The target is the copper resistance protein NlpE from Uruburuella suis.

Target sequence: MFKFPALAAACLLAACTAAPAATGAPQADIAQADMAAPAWAGTYAGTLPCADCEGIQIRLTLQPDLHYTLSQTYLRAGGNRSASVNGQFYWTDEGQTVQLDNYADARQFQIGPGFAQAFRLDGSPSGNDARYRLQKIH

Starting design, a minibinder of 72 residues: SDEEKIRIARRYIEILANLMRRYRRARRRYLRRRRRGERRGVEEAERELANLREMFIGNLRMFIRFLREFLA

Predicted structure:
């Protein structure tokens, strides 16, 4: 009888067949049940437009303690290139926008339910342009 | 855990304190440049102050929200 029957039950059934997770996260996940993470915390993913490549795969992880990880993979016919940076972020725009530190060039993301809307690389908001929307994947 | 919540609260406090220090320094630069008539430097300082203010208010709002969830 899990507190998260919809997801936990499905995960437990899948976990019986999945080898990976397992480590340190047995069906219990009691530590997770003791504290609910903020809805905005987690990993956001998508592919942004790239002027000199086929696209930029992005993974942005936001932690409750205001740390982030930004991973980028530049998609190129001659071979992909990946980079990762860690740092601290700030809430701006009355708590609606995240601004990364200078390690990630102060890039900004508007946070909404289940998504992060990346600003354009020139620093301007992207509005509702689907090409700049990252979906929360966990 | 309460330890994790306390660590997060301390993180917010550290960020807010740092933003306040940065704001005070930026404000001193703004006033100095304004007194000297450095129009370009004043515009840059105004943008910096506005950005620091937005970060301070944003982080404060999210800290208050965190505290409400933590204490509930």
């Amino acid at each position: 009888m899990f507190k998260f029957p919809a997801l936990a039950a499905a995960c437990l059934l899948a976990a019986c067949t999945a080898a990976p997770a397992a480590t340190g996260a047995p069906q219990a996940d009691i530590a997770q049940a003791d504290m609910a993470a903020p809805a905005w915390a987690g990993t956001y993913a998508g592919t942004l437009p790239c002027a000199d490549c086929e696209g930029i795969q992005i993974r942005l992880t936001l932690q409750p303690d205001l740390h982030y990880t930004l991973s980028q993979t530049y998609l190129r016919a001659g071979g992909n290139r990946s980079a990762s940076v860690n740092g601290q972020f700030y809430w701006t725009d009355e708590g609606q926008t995240v601004q990364l530190d200078n390690y990630a060039d102060a890039r900004q993301f508007q946070i909404g339910p289940g998504f992060a809307q990346a600003f354009r690389l020139d620093g301007s908001p992207s509005g509702n342009d689907a090409r700049y929307r990252l979906q929360k994947i966990h | 855990s309460d330890e994790e919540k306390i660590r997060i609260a301390r993180r917010y406090i550290e960020i807010l304190a740092n933003l306040m220090r940065r704001y005070r320094r930026a404000r001193r630069r703004y006033l100095r440049r304004r007194r000297r008539g450095e129009r370009r430097g004043v515009e840059e300082a105004e943008r910096e102050l506005a950005n620091l203010r937005e970060m301070f208010i944003g982080n404060l709002r999210m800290f208050i929200r965190f505290l409400r969830e933590f204490l509930a």

All structures and outcomes described here are model predictions, not experimental measurements.

## Candidate 1: position 22

When R to F at position 22 is introduced, the predicted complex is much weaker than with the starting design. R22, in the binder's first helix, only grazes target Y90, and with F22 the model cannot place the binder reliably. Losing so marginal a contact does not explain the result, though an aromatic ring may be ill suited to this spot at the edge of the interface. The substitution is dropped.

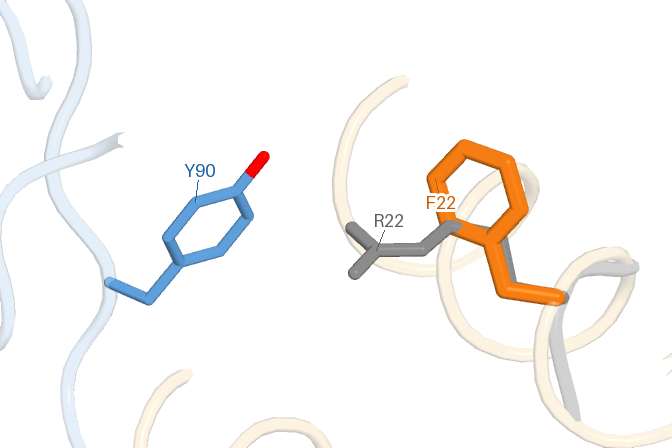
R to F at position 22 is overlaid on the earlier pose near target Y90, with the old side chain gray, the new one orange and the target blue. Here and below, any dashes link polar atoms that lie close in one sampled model; the text goes by what most predictions agree on, which may be fewer bonds.

## Candidate 2: positions 40, 55, 59 and 62

Incorporating R to E at position 40, M to L at 55, N to T at 59 and M to R at 62 is predicted to reduce affinity sharply. Position 40 has no lasting contact either way, but the other three form a binding stripe along the second helix. M55 lies against target Y90 and T92, N59 rests on target Y90 and W91 and hydrogen bonds to the W91 backbone, and M62 nestles against target W40, W91 and G95.

The variant docks differently: L55 meets target Q99 and D101, T59 brushes target N102 and A106, and R62 forms a backbone hydrogen bond with target N102 and a salt bridge with target D105. A charged arginine plausibly fits the tryptophan patch poorly, but no substitution is isolated. The starting design stays.

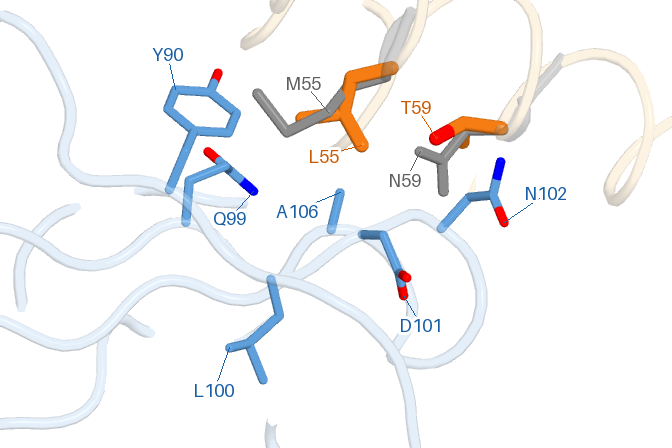
M to L at position 55 and N to T at 59 are shown in the new pose, with the old binder overlaid, near target Y90, Q99, D101, N102 and A106.

## Candidate 3: positions 18, 22, 47 and 66

The variant with N to D at position 18, R to D at 22, R to E at 47 and F to Y at 66 behaves as an improved binder in the prediction. None of the new residues holds a lasting contact, and the faint touch between binder R22 and target Y90 disappears, so the contacts do not explain the gain. The added acids may ease charge repulsion within this arginine-rich binder. Evidently arginine is not required at position 22. All four substitutions are carried forward.

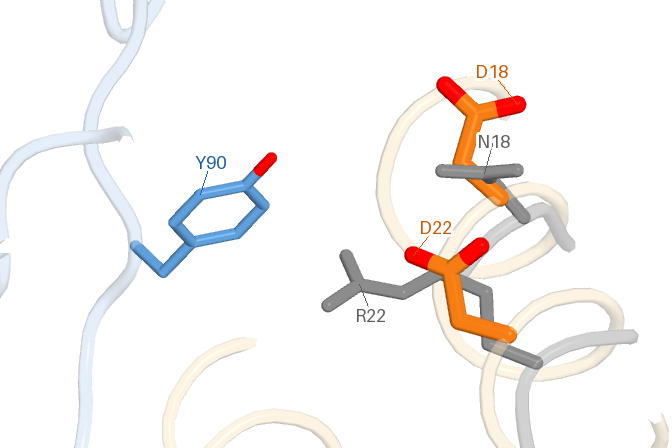
R to D at position 22 and N to D at 18 are shown with target Y90.

## Candidate 4: position 51

If N to E at position 51 is made, the binder is expected to bind about as well as the best design so far. N51, in the second helix, lightly touches target Q99, whereas E51 finds no regular partner. The pose shifts, and binder R11 no longer lies against target D65. These contacts seem dispensable here, but the glutamate brings no benefit and is not kept.

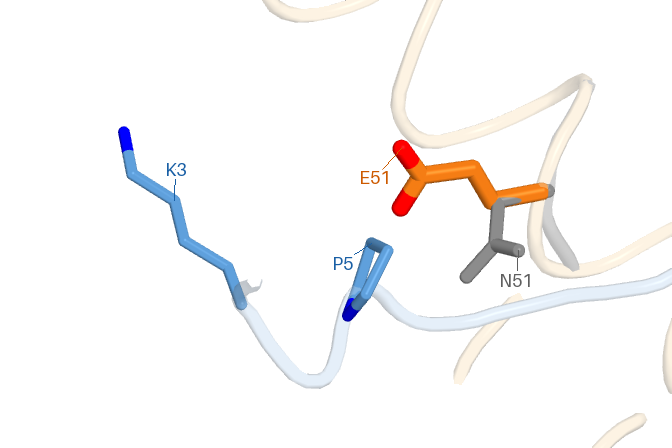
N to E at position 51 is shown in the new pose, with the old binder overlaid, alongside target K3 and P5.

## Candidate 5: positions 5, 12, 54 and 59

With K to E at position 5, Y to F at 12, E to V at 54 and N to Q at 59, the modelled interface is much poorer than that of the best design so far. E5 loses a slight contact with target M35, F12 still rests on target L66, and V54 skims target T92 and D93 but no longer W91 and E94. Q59 hydrogen bonds to the backbone of target W91 but gives up the asparagine's packing against Y90 and W91, while binder M55 gains contact with target T92. The longer glutamine may fit less snugly, though the blame cannot be assigned. All four are dropped.

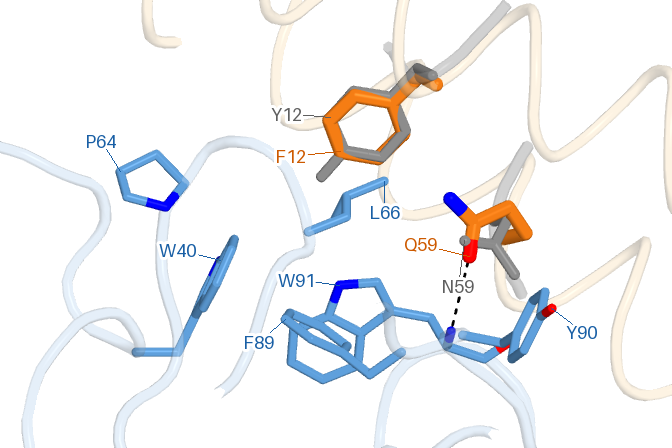
N to Q at position 59 and Y to F at 12 are shown with target W40, P64, L66, Y90 and W91.

## Candidate 6: positions 8, 59 and 70

As a variant of the best design so far, the candidate with I to N at position 8, N to W at 59 and F to D at 70 is a far weaker predicted binder. No dependable pose emerges. Previously, I8 covers target P64 and D65, and F70, near the end of the second helix, lies on target M35, A37 and P38. Two nonpolar contacts thus receive polar side chains, while a large indole replaces the small residue beside the target's W91 backbone. Any of these could be harmful, and none is kept.

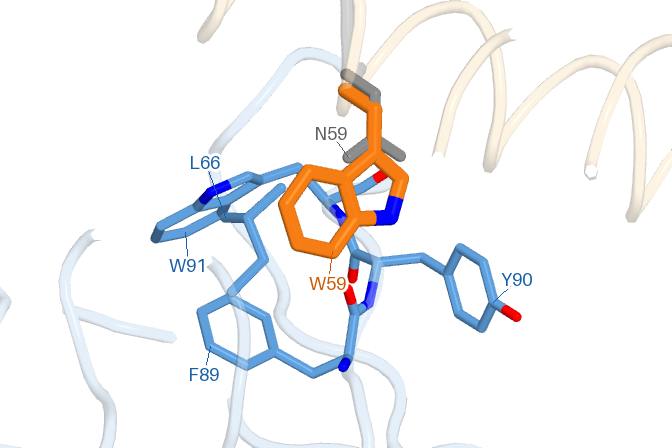
N to W at position 59 is overlaid on the earlier pose near target L66, F89, Y90 and W91.

## Candidate 7: positions 7, 11, 59 and 70

When R to H at position 7, R to M at 11, N to F at 59 and F to Y at 70 are introduced, the computed complex is much weaker. Again the binder has no reliable placement. In the best design so far, R7 makes a salt bridge with target D65, while R11 lies against target D65 and H67 and hydrogen bonds to Q88 and the D65 backbone. Histidine is shorter and mostly neutral, and a methionine side chain donates no hydrogen bonds. Losing these polar links and crowding position 59 are both plausible causes, and the effect of the hydroxyl at 70 is unknown. The set is discarded.

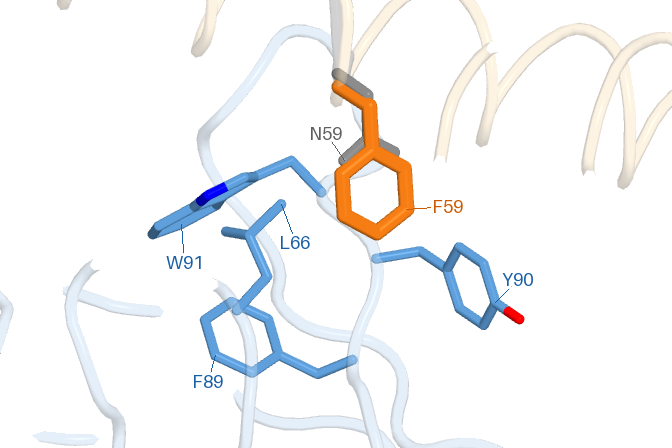
N to F at position 59 is overlaid on the earlier pose beside target L66, F89, Y90 and W91.

## Candidate 8: positions 19, 54 and 70

Incorporating L to Q at position 19, E to D at 54 and F to W at 70 is expected to lower affinity greatly. L19, in the first helix, presses on target Y90, which Q19 hardly reaches, and W70 leaves the target's M35, A37 and P38 surface. D54 turns a glancing contact into a hydrogen bond with the target's D93 backbone, and binder R11 gains one to target H67. The new bonds apparently cannot make up for the lost nonpolar packing. Nothing is carried forward.

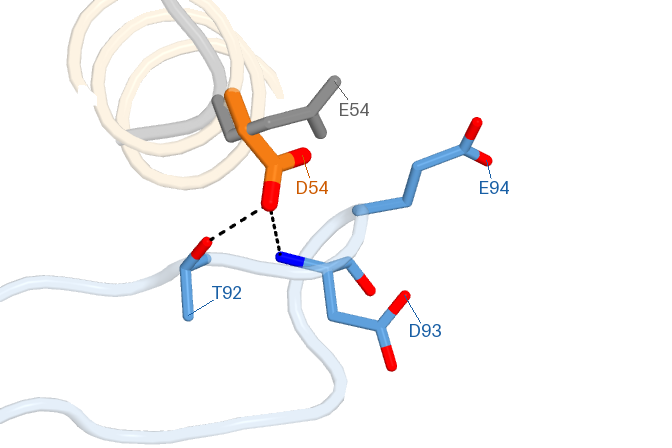
E to D at position 54 is shown with target T92, D93 and E94.

## Candidate 9: positions 1, 19, 61 and 70

The variant with S to Q at position 1, L to F at 19, R to V at 61 and F to H at 70 is predicted to be roughly equivalent to the best design so far. Position 1 stays clear of the target. F19 keeps the contact with target Y90, consistent with a nonpolar preference there, and H70 lies on target A36 and A37, hydrogen bonding to the A36 backbone. V61 gives up the arginine's salt bridge to target E94. Binder M55 picks up target Q99, while binder R11 loses its packing on target D65 and H67. Gains and losses may cancel, and the set is not adopted.

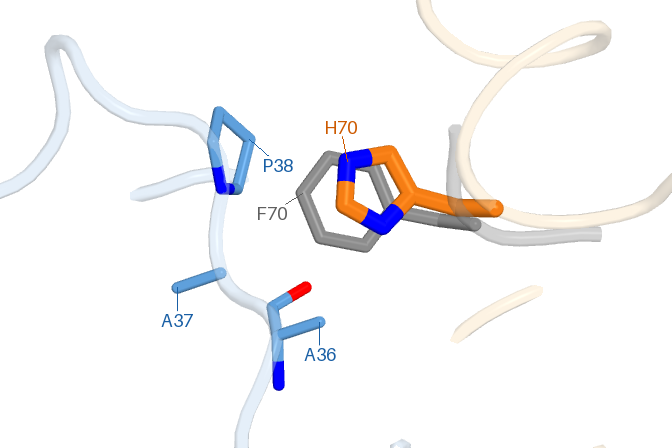
F to H at position 70 is shown near target A36, A37 and P38, with the old binder overlaid on the new pose.

## Candidate 10: position 70

If F to L at position 70 is made, the binder should bind about equally well according to the model. L70 only brushes target M35, where phenylalanine covers M35, A37 and P38, and binder K5 gains a salt bridge with target D34. Either the ring contributes little or the new ion pair compensates. F70 is retained.

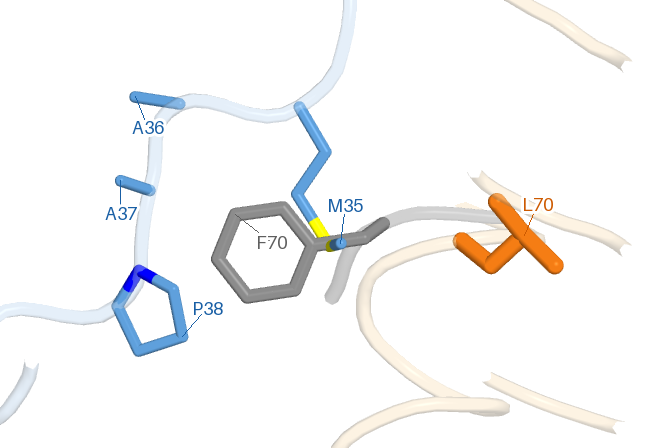
F to L at position 70 is shown with target M35, A36, A37 and P38.

## Candidate 11: position 8

With I to V at position 8, the predicted interface is about as good as that of the best design so far. Valine is one carbon smaller but still covers target P64 and D65, and binder Y66 comes to rest on target P38. Either branched nonpolar residue seems to serve, and I8 stays.

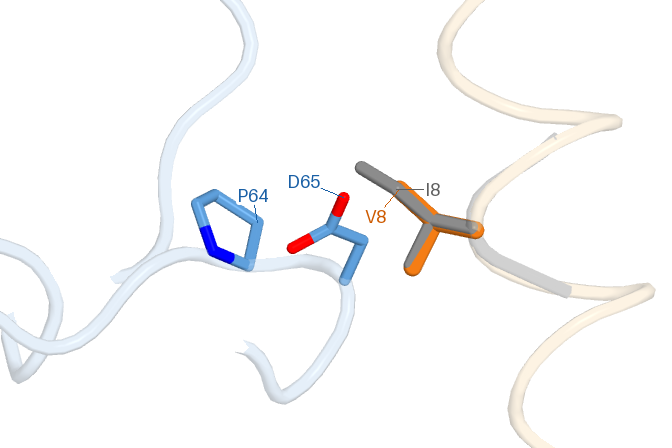
I to V at position 8 is shown with target P64 and D65.

## Candidate 12: positions 5, 15 and 52

As a variant of the best design so far, the candidate with K to R at position 5, I to V at 15 and L to I at 52 is a stronger predicted binder. V15, in the first helix, keeps the isoleucine's contacts with target L66 and Y90. R5 loses the lysine's slight touch on target M35, and position 52 remains out of contact. Elsewhere, binder Y66 gains target P38 and binder F70 gains target A36. A smaller residue at 15 may let the helices settle more closely, but its effect is not isolated. All three are carried forward.

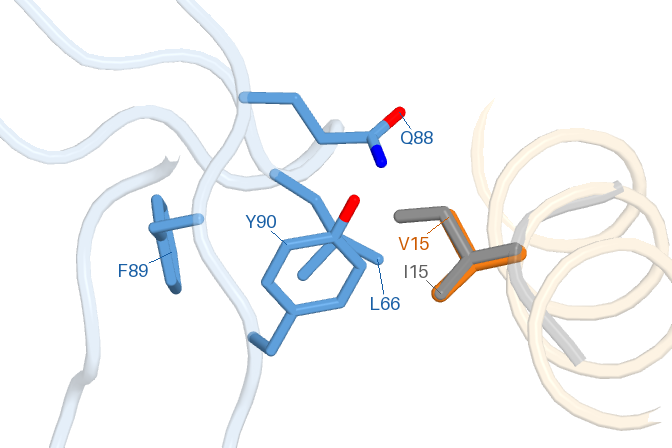
I to V at position 15 is shown with target L66, Q88, F89 and Y90.

## Candidate 13: positions 12, 15, 51 and 54

When Y to W at position 12, V to W at 15, N to L at 51 and E to R at 54 are introduced, the modelled complex is far weaker. Both tryptophans touch more of the target. W12 adds target W40, W91 and a hydrogen bond to the P64 backbone, and W15 adds target Q88 and F89, with a hydrogen bond to the F89 backbone. Positions 51 and 54 remain marginal.

However, binder R7 loses its salt bridge with target D65, and binder M62 loses target W40. The large rings probably displace established interactions, showing that more contact need not mean a better fit. All four are dropped.

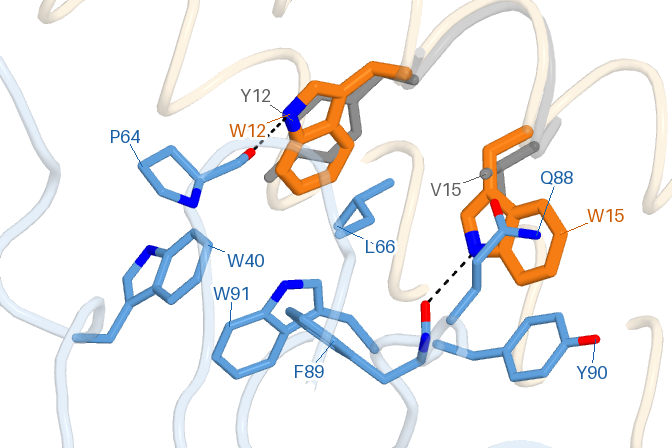
V to W at position 15 and Y to W at 12 are shown with target W40, P64, L66, Q88, F89, Y90 and W91.

## Candidate 14: position 62

Incorporating M to V at position 62 is predicted to reduce affinity. V62 still meets target W40 and W91 but falls short of G95, and binder R11 loses its hydrogen bond to the target's D65 backbone. This lone substitution suggests that nonpolar character is not enough: the patch favors methionine's length and flexibility. M62 stays.

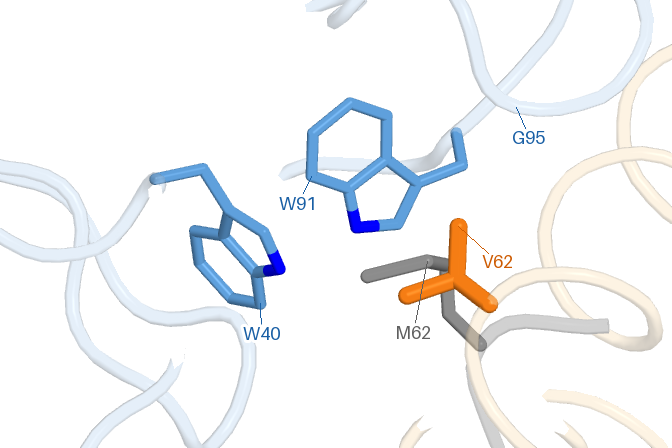
M to V at position 62 is shown with target W40, W91 and G95.

## Candidate 15: positions 7, 11 and 70

The variant with R to K at position 7, R to T at 11 and F to D at 70 behaves as a poorer binder in the model. K7 preserves the salt bridge with target D65 but not the packing. The short T11 rests on target L66 and forfeits the hydrogen bonds to target Q88 and the D65 backbone. D70 leaves target residues M35 through P38, as might be expected of a charge facing a nonpolar surface, and binder Y66 loses target P38. Both helices lose contacts, so the cost may be shared. None is kept.

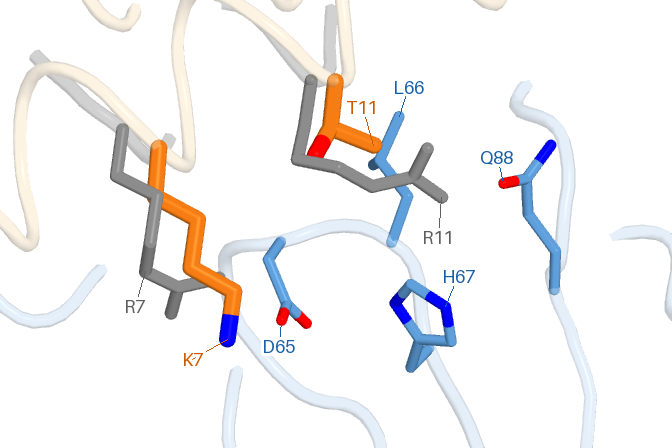
R to T at position 11 and R to K at 7 are shown with target D65, L66, H67 and Q88.

## Candidate 16: positions 15, 58, 61 and 62

If V to W at position 15, G to F at 58, R to T at 61 and M to Y at 62 are made, the binder is expected to bind much worse. The model settles on no convincing pose. G58 sits just off target W91, T92, E94 and G95, probably leaving little room for a ring. Further rings replace V15 against target L66 and Y90, and M62 against the target's tryptophans, while T61 shortens the side chain resting on target E94. Crowding is a likely cause, and the set is discarded.

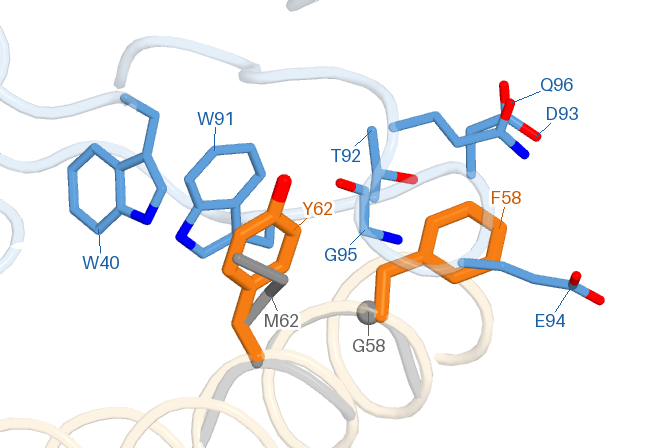
M to Y at position 62 and G to F at 58 are overlaid on the earlier pose near target W40, W91, T92, E94 and G95.

## Candidate 17: position 59

With N to T at position 59, the predicted interface is better than that of the best design so far. T59 keeps a hydrogen bond to the target's W91 backbone and adds one between the two main chains, although the asparagine's packing on Y90 and W91 is lost. Binder V15 gains target Q88, binder E54 gains target T92, and binder N51 hydrogen bonds to target Q99.

A compact polar side chain apparently lets the helix approach the target's strand more closely. The same substitution appears in candidate 2, whose loss therefore probably arises from the accompanying changes. T59 is carried forward.

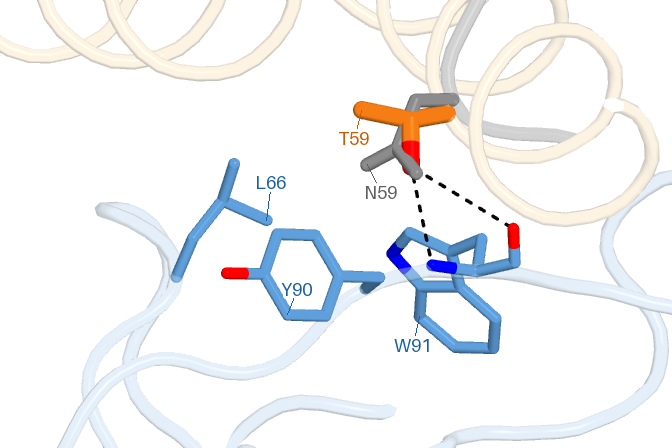
N to T at position 59 is shown with target L66, Y90 and W91.

## Candidate 18: positions 7, 12, 55 and 59

As a variant of the best design so far, the candidate with R to K at position 7, Y to W at 12, M to H at 55 and T to W at 59 is a much weaker predicted binder. No trustworthy pose is found. The substitutions disturb R7 on target D65, Y12 on target L66, M55 across target Y90, T92 and Q99, and T59 at the target's W91 backbone. Every candidate with an aromatic residue at 59 fares this way, which suggests crowding, although each carries other changes. All four are dropped.

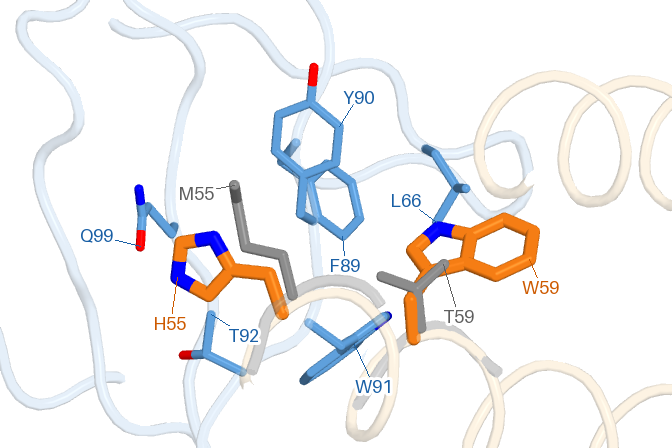
M to H at position 55 and T to W at 59 are overlaid on the earlier pose near target L66, Y90, W91, T92 and Q99.

## The resulting design

The best design overall is candidate 17, which also carries the substitutions of candidates 3 and 12. It is predicted to bind far better than the starting design, and its interface is modelled with confidence.

Final sequence: SDEERIRIARRYIEVLADLMRDYRRARRRYLRRRRRGERRGVEEAEEELANIREMFIGTLRMFIRYLREFLA

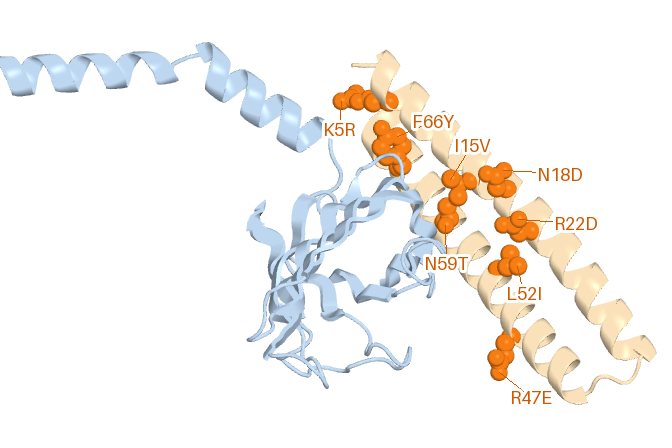
The whole final complex is shown with the target pale blue, the binder pale orange and the side chains that differ from the start as orange spheres.

## What this target wants from a binder

On the binder's first helix, the predictions favor arginines at 7 and 11 to engage target D65 and Q88, a branched nonpolar residue at 8 over target P64, tyrosine at 12 on target L66, and nonpolar residues at 15 and 19 against target Y90, with 15 kept small.

On the second helix, they favor methionine at 55 across target Y90, T92 and Q99, glycine at 58, threonine at 59 beside the target's W91 backbone, and methionine at 62 against target W40, W91 and G95. Binder Y66 and F70 extend the interface onto target M35 through P38, although leucine also serves at 70. The polar contacts at binder positions 51 and 61 appear less important, and acids at 18, 22 and 47 belong to a favorable combination.

The predictions argue against phenylalanine at 22 and valine at 62, each tested alone. With less certainty, since these occur only in combinations, they also disfavor tryptophan at 12 or 15, aromatic rings at 58 or 59, polar residues at 8 or 19, and aspartate or tryptophan at 70. Overall, they favor a close fit of modestly sized side chains over added bulk.